The target is a YdhG-like domain-containing protein: MQRIEAKNIDEYLAAFNEPVKTHLIRLRETIRKAAPKAEEKMSYAIPTFFLGGKNLVHFAAFAKHIGFYPTPSAIAAFAKDLKAYPTSKGAVQFPLDKPLPLTLISKMVKYRVKENTALAARKKKKQS

The starting minibinder is: QSKKLNKKERKIADDLFFKQFEIIFNYYENGSMSEEEKKKLFYYIRELEKIAPPDEVKFFLWML

Co-folded model of the target and the binder:
Amino acid sequence: MQRIEAKNIDEYLAAFNEPVKTHLIRLRETIRKAAPKAEEKMSYAIPTFFLGGKNLVHFAAFAKHIGFYPTPSAIAAFAKDLKAYPTSKGAVQFPLDKPLPLTLISKMVKYRVKENTALAARKKKKQS
Amino acid sequence: QSKKLNKKERKIADDLFFKQFEIIFNYYENGSMSEEEKKKLFYYIRELEKIAPPDEVKFFLWML
Repeated sequence: MQRIEAKNIDEYLAAFNEPVKTHLIRLRETIRKAAPKAEEKMSYAIPTFFLGGKNLVHFAAFAKHIGFYPTPSAIAAFAKDLKAYPTSKGAVQFPLDKPLPLTLISKMVKYRVKENTALAARKKKKQS
Repeated sequence: QSKKLNKKERKIADDLFFKQFEIIFNYYENGSMSEEEKKKLFYYIRELEKIAPPDEVKFFLWML
């Protein structure tokens, strides 16, 4: 795996050639549209979206797949929709030799947006 | 996630992240992890626990 010392998602994406770069661009744009208020950053040395005071989702490119990390709650909530893909507690693998399931990814991101927004509201209410 | 690592700590944490990714990358390619790789992965997680917030340490458990 190529070690990428990127300060932001633009730099991360610049380190990849086609067809991987196009997959990453489409994934990033899908997340942006599903979470328009989320901020981009690098966490854990990989692309990260941040919303509601917490990390929202992450992604990274591997040799033959893209790893998507929407957290354990989203993996569990979408388990039936994810049956076609290798999954772990908080990650799913999307093969690079097939189109990304952009509609499913959008749904998972929107699910995470609702979680982070609800959690932020609960913390504010408890502190008031 | 209010605590920030200083420049030296961030470099150490990033190096540990890359080392863990290398093992996970090989695991994804090979379908298995050797006993030597398991010991290295555990060691890197322990070292990361010394300097990084719990959420950064916990992240790699999601990949397994």

Every structure and effect described here is computed, and none has been confirmed by experiment.

## Variant 1: F18Q and E29N

From what the model says, F18Q with E29N likely has no real effect on binding. In the binder's first helix, Q18 still lies against target R3 and A45 but gives up target I4, while N29 gains a hydrogen bond to the backbone of target A63. The salt bridge from binder D15 to target R3 also goes. Gains and losses may cancel, and the starting design remains the current lead.

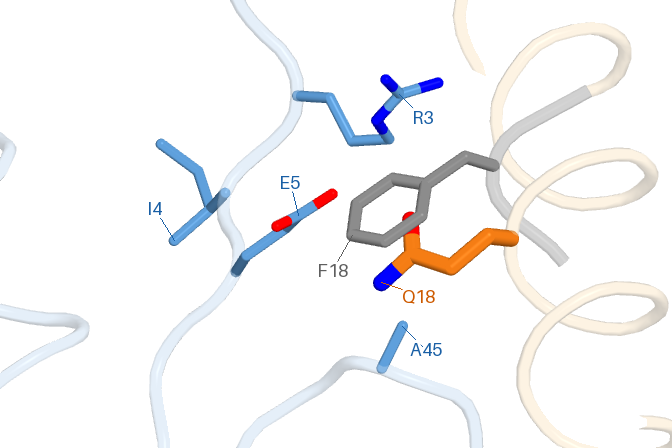
F18Q near target R3, I4, E5 and A45, with the old side chain gray, the new one orange and target residues blue. Throughout, dashed lines are the polar contacts of just the one model drawn; the text goes by what most predictions agree on, which may be fewer bonds.

## Variant 2: E56D and L64V

For E56D with L64V, the predicted call is enhanced binding. In the third helix, E56 simply rests against target Y44; the shorter D56 keeps that contact and adds a hydrogen bond to it. At the binder's tail, V64 only grazes target S88, as leucine did. A better-placed carboxylate is a plausible explanation, though the mutations are not separated. Both are carried forward.

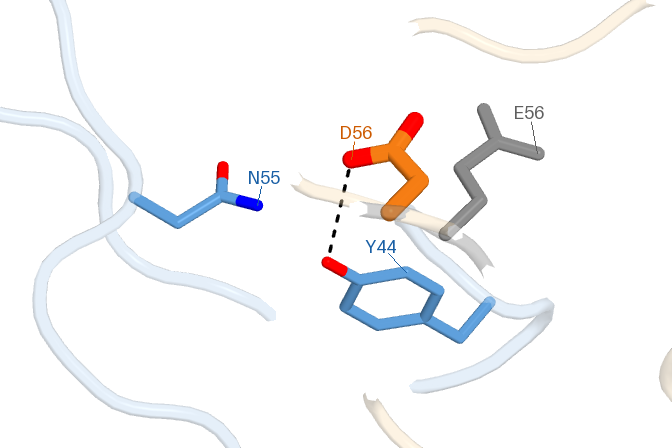
E56D beside target Y44 and N55.

## Variant 3: F17A and F59I

With F17A and F59I included, the binder is expected to outbind the current lead by a wide margin. A17 keeps its contact with target Y44 but loses A45. In the third helix, I59 leaves target Y44 while holding I46, H58 and Y69. Binder A13 and L48 now reach that tyrosine, suggesting that removing bulky rings lets the helices close around it. Both mutations are kept.

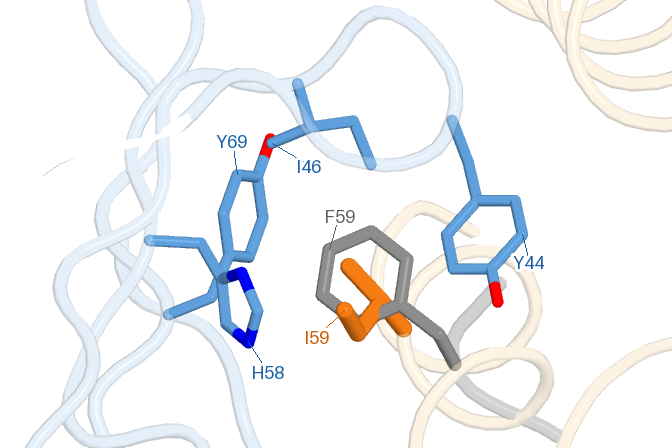
F59I among target Y44, I46, H58 and Y69.

## Variant 4: E22Q and F25Y

The model suggests that E22Q with F25Y leaves binding about the same. Along the first helix, Q22 just brushes target M1, where glutamate had no stable contact. Y25 keeps target M1 but loses F62, and several binder contacts with target Y44 lapse at no evident cost. Neither mutation is adopted.

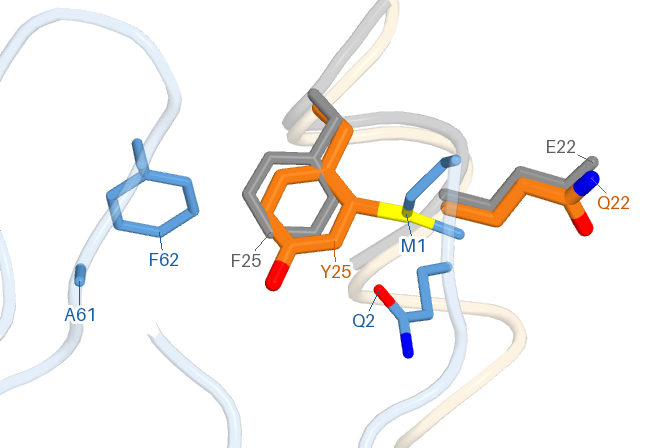
F25Y and E22Q with target M1, Q2, A61 and F62.

## Variant 5: A13N and L48F

Next come A13N and L48F, and the prediction is sharply reduced binding. The model cannot place this variant reliably, so there are no new contacts to read. In the current lead, A13 and L48 meet target Y44 from the first and second helices. Both replacements are larger, so crowding is a reasonable guess, and either could be responsible. The pair is dropped.

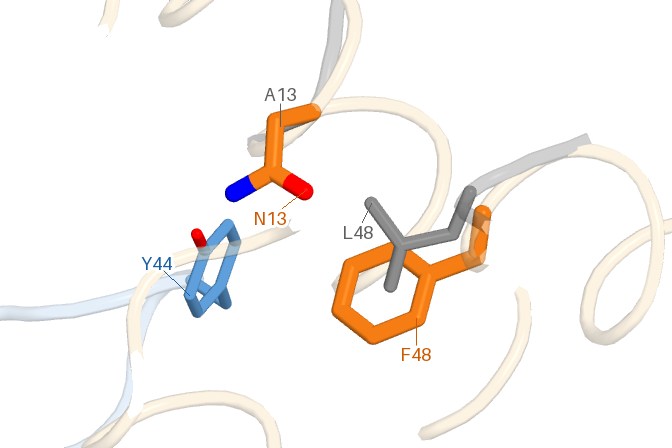
L48F and A13N near target Y44, with the variant laid onto the earlier design's pose.

## Variant 6: D14I and F60W

Carrying D14I and F60W, the binder should outbind the current lead, according to the model. D14 only skims target Y44 and A45, whereas I14 sits against Y44 and E5. A hydrocarbon side chain plausibly suits the ring and avoids putting an acid near the glutamate. W60 keeps target I46 but leaves Y44, which binder L5 now reaches, and binder D56 adds a hydrogen bond to target S43. Both mutations join the current lead.

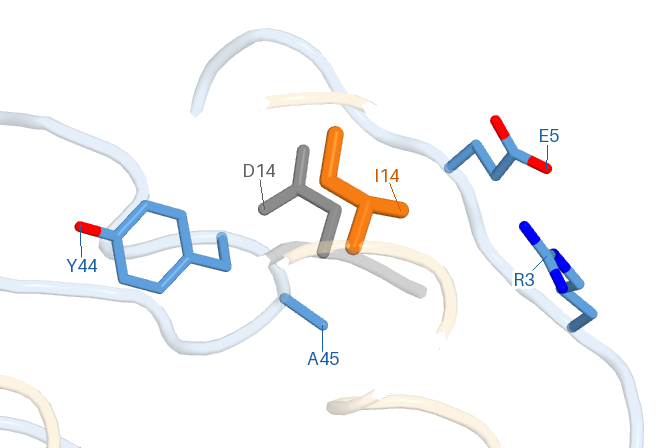
D14I among target R3, E5, Y44 and A45.

## Variant 7: R10Q and I24L

By the model's account, R10Q with I24L likely makes little difference to binding. Q10 loses the arginine's glancing contacts with target M42 and Y44, and L24 retreats from target F62 to a light touch. Neither first-helix position seems to bear much load, and the current lead stands.

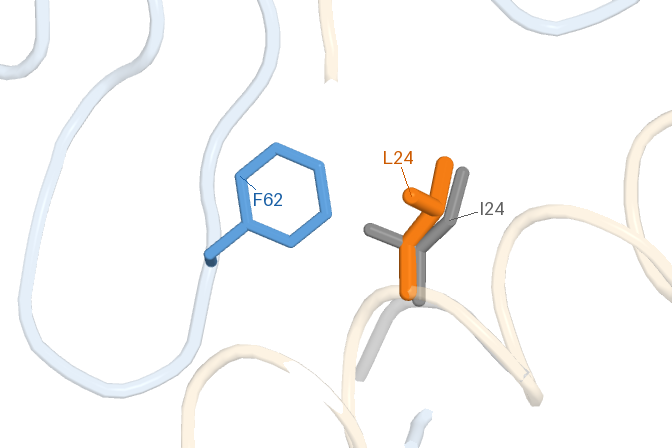
I24L beside target F62.

## Variant 8: I14D and M63F

For I14D with M63F, the predicted call is a large loss of binding, and no reliable arrangement of the complex emerges. I14D puts a charge back where isoleucine meets target E5 and Y44, while M63F swaps a flexible chain against target Y69 for a rigid ring. Earlier leads dock with D14, so I suspect the ring, without proof. Neither is kept.

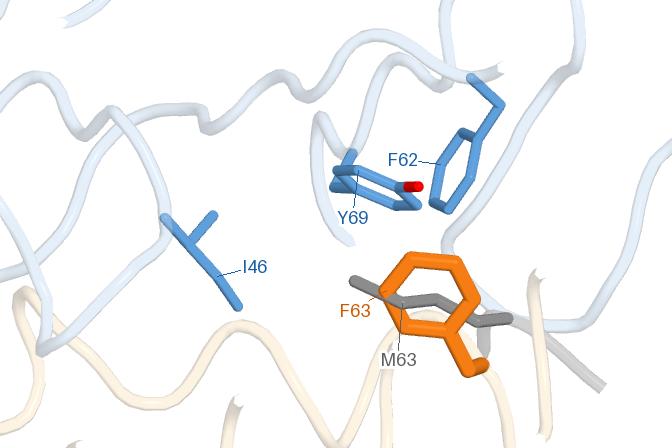
M63F near target I46, F62 and Y69, with the variant laid onto the earlier design's pose.

## Variant 9: S2N and F25Y

With S2N and F25Y in place, the binder is expected to track the current lead closely. Near the binder's N-terminus, N2 loses the serine's faint contacts with target K41 and G53. Y25 this time holds both target M1 and F62, as phenylalanine does. The added hydroxyl again appears tolerated without helping, and the current lead is unchanged.

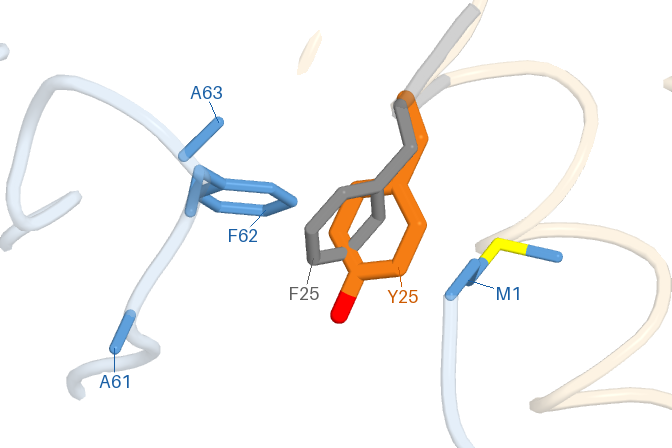
F25Y with target M1, A61, F62 and A63.

## Variant 10: S2T and I14V

From what the model says, S2T with I14V likely leaves binding where it is. T2 remains peripheral, just brushing target G53. V14 no longer reaches target E5 but still covers Y44, which suggests that a smaller branched hydrocarbon is enough here. The current lead stays.

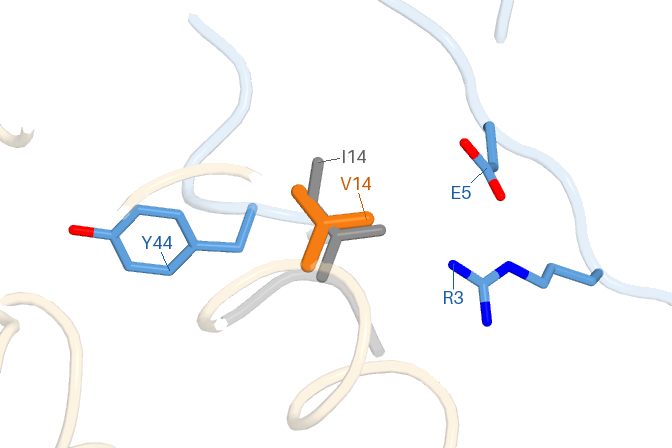
I14V beside target R3, E5 and Y44.

## Variant 11: A13G and A17S

Turning to A13G and A17S, the prediction is much weaker binding. A13 rests on target Y44, and A17, a helical turn away, lightly touches Y44 and A45. Neither replacement keeps a stable contact, the binder shifts, and its L5 also loses the tyrosine. Glycine and serine offer less nonpolar surface and favor helix less than alanine, either of which could explain this. Both are rejected.

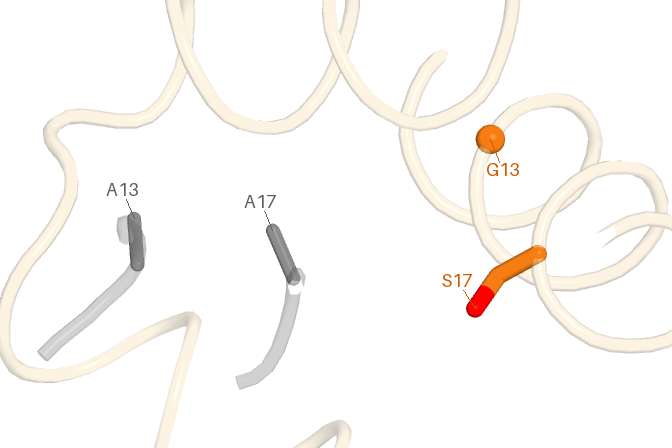
A17S and A13G, with the old binder laid onto the new pose and no target residue close enough to be drawn.

## Variant 12: R10N and P53W

Given R10N and P53W, the binder should perform much like the current lead in the model. N10 stays marginal at target Y44. In the loop before the third helix, P53 only grazes that tyrosine, while W53 reaches target F50, K54 and N55. The extra contact brings no net gain, for reasons the contacts leave unclear. Neither is carried forward.

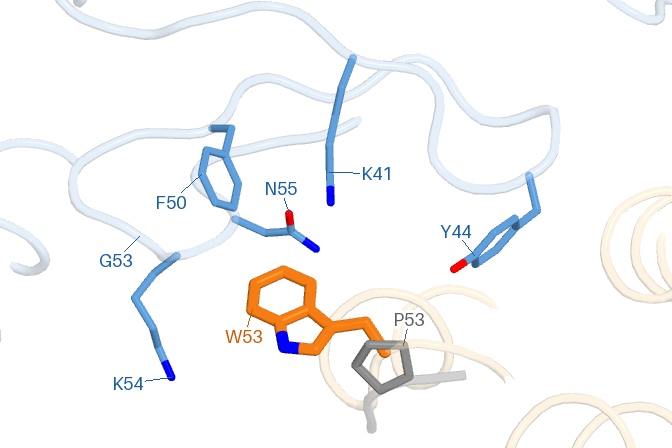
P53W with target K41, Y44, F50, G53, K54 and N55.

## Variant 13: R10Q and D56N

The model indicates that R10Q with D56N likely has little effect on binding. Q10 again loses touch with the target. N56 keeps the hydrogen bond to target S43 and still lies against Y44, but drops the aspartate's bonds to Y44 and N55. A short polar side chain may therefore matter more here than the charge. The current lead is retained.

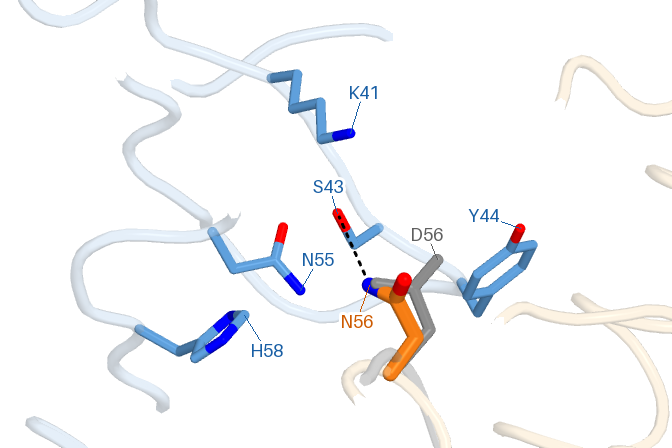
D56N among target K41, S43, Y44, N55 and H58.

## Variant 14: L5F and Y28A

For L5F with Y28A, the predicted call is greatly reduced binding. In the N-terminal loop, F5 loses the leucine's hold on target Y44. Far along the first helix, Y28 lies against target F62 and H65, while alanine only just reaches H65. Contact is lost at separate ends of the helix, so either mutation could account for the drop. Both are discarded.

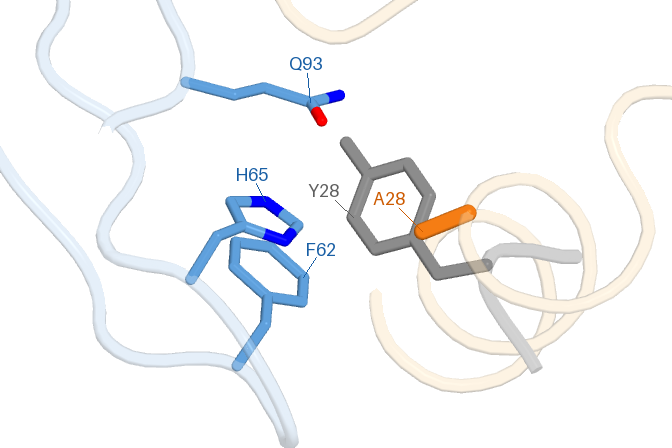
Y28A with target F62, H65 and Q93.

## Variant 15: D55H and W60F

With D55H and W60F included, the binder is expected to underperform the current lead. H55, like the aspartate, makes only slight contact with target N55, and F60 still meets target I46. The hydrogen bond from binder D56 to target Y44 disappears, but it also does so in neutral variants, so the contacts explain little. Tryptophan may simply fill this site better. The current lead stands.

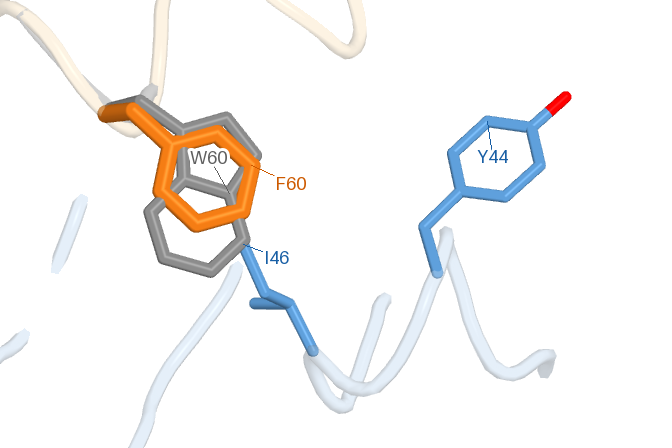
W60F beside target Y44 and I46.

## Variant 16: R10K and K11V

According to the model, R10K with K11V likely does little to binding. K11 places a positive charge near target R3, and valine removes it, but neither V11 nor K10 makes a lasting contact. Any repulsion is probably mild, or its relief is offset by binder I14 slipping off target Y44. Neither mutation is kept.

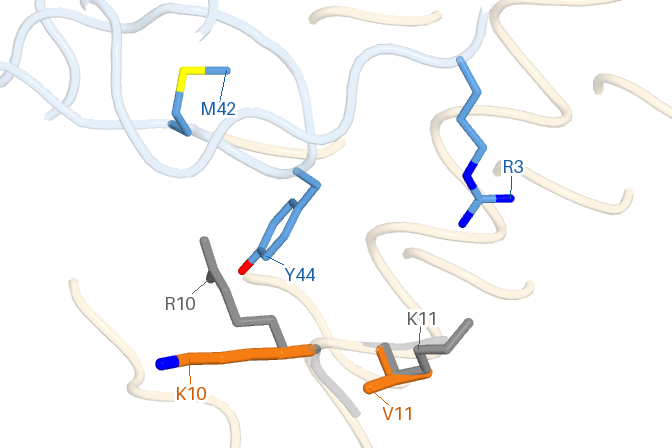
R10K and K11V near target R3, M42 and Y44.

## Variant 17: F18L and W60I

Next are F18L and W60I, for which the prediction is a steep fall in binding. F18 spans target M1, R3, I4, E5 and A45; L18 keeps only R3, and binder D15 loses its salt bridge to that arginine. I60 scarcely reaches target I46. Since the earlier F18Q variant is neutral, losing that ring need not be costly, and the blame may lie with position 60 or the combination. Both are dropped.

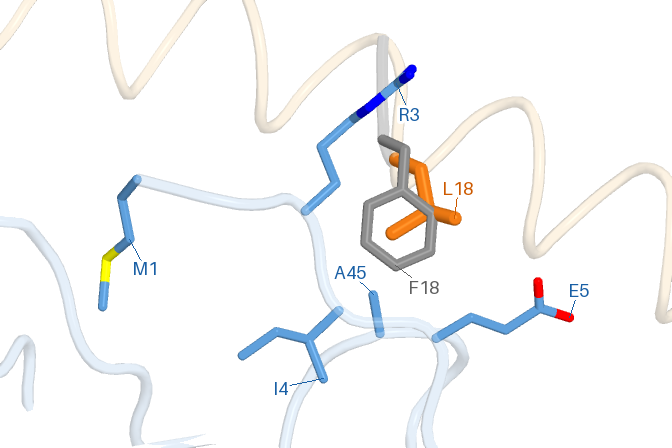
F18L among target M1, R3, I4, E5 and A45.

## Variant 18: L5F and M63F

Carrying L5F and M63F, the binder is predicted to fall far behind the current lead. F5 does hold target Y44 here, and F63 extends from target Y69 to F62, G67 and A91. However, binder W62 loses target T71 and binder F21 loses target A45. The bulkier rings may disturb the fit of other residues, although neither is tested alone. The pair is rejected.

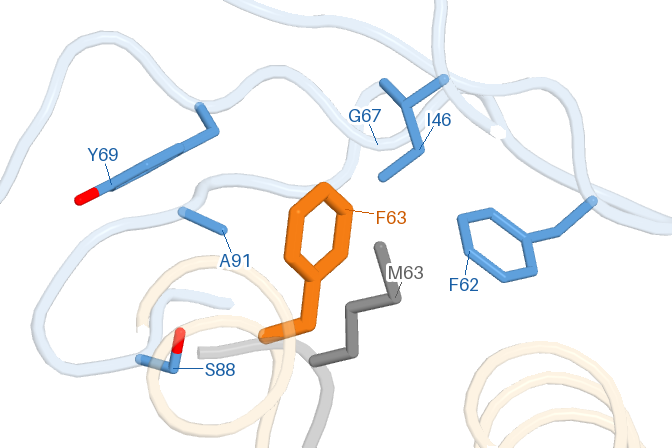
M63F with target I46, F62, G67, Y69, S88 and A91.

## The resulting design

The best design overall is variant 6, which carries D14I, F17A, E56D, F59I, F60W and L64V. Its interface is modelled with confidence, and it is predicted to bind far better than the starting design.

Its sequence is: QSKKLNKKERKIAIDLAFKQFEIIFNYYENGSMSEEEKKKLFYYIRELEKIAPPDDVKIWLWMV

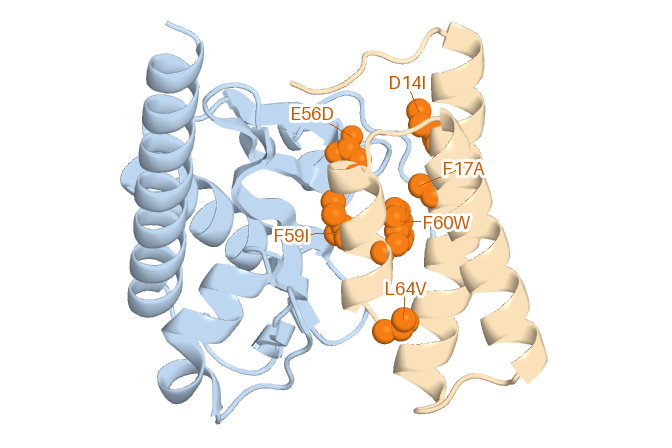
The whole final complex, with the target pale blue, the binder pale orange and side chains that differ from the start as orange spheres.

## What this target wants

The predictions favor a close, mostly nonpolar fit around target Y44. That means leucine at binder position 5, alanine at 13 and 17, and isoleucine or valine at 14, with a short polar aspartate or asparagine at 56 bonding to target S43.

Across target I46, H58 and Y69, they favor the third helix presenting I59, a large aromatic at 60, preferably tryptophan, and a flexible M63. Binder W62 extends that surface to target T71, P72 and G90, though it is never varied. On the first helix, F18, F21, F25 and Y28 provide an aromatic face running from the target's N-terminus to its F62 and H65, with tyrosine also accepted at 25. Binder positions 2, 10, 11 and 53 appear permissive.

The predictions argue against phenylalanine at binder positions 5, 48 or 63, replacing the alanines at 13 and 17, and shrinking Y28 or W60. All of these come from paired mutations, so individual blame is uncertain. On this target, a snug fit appears to count for more than added bulk.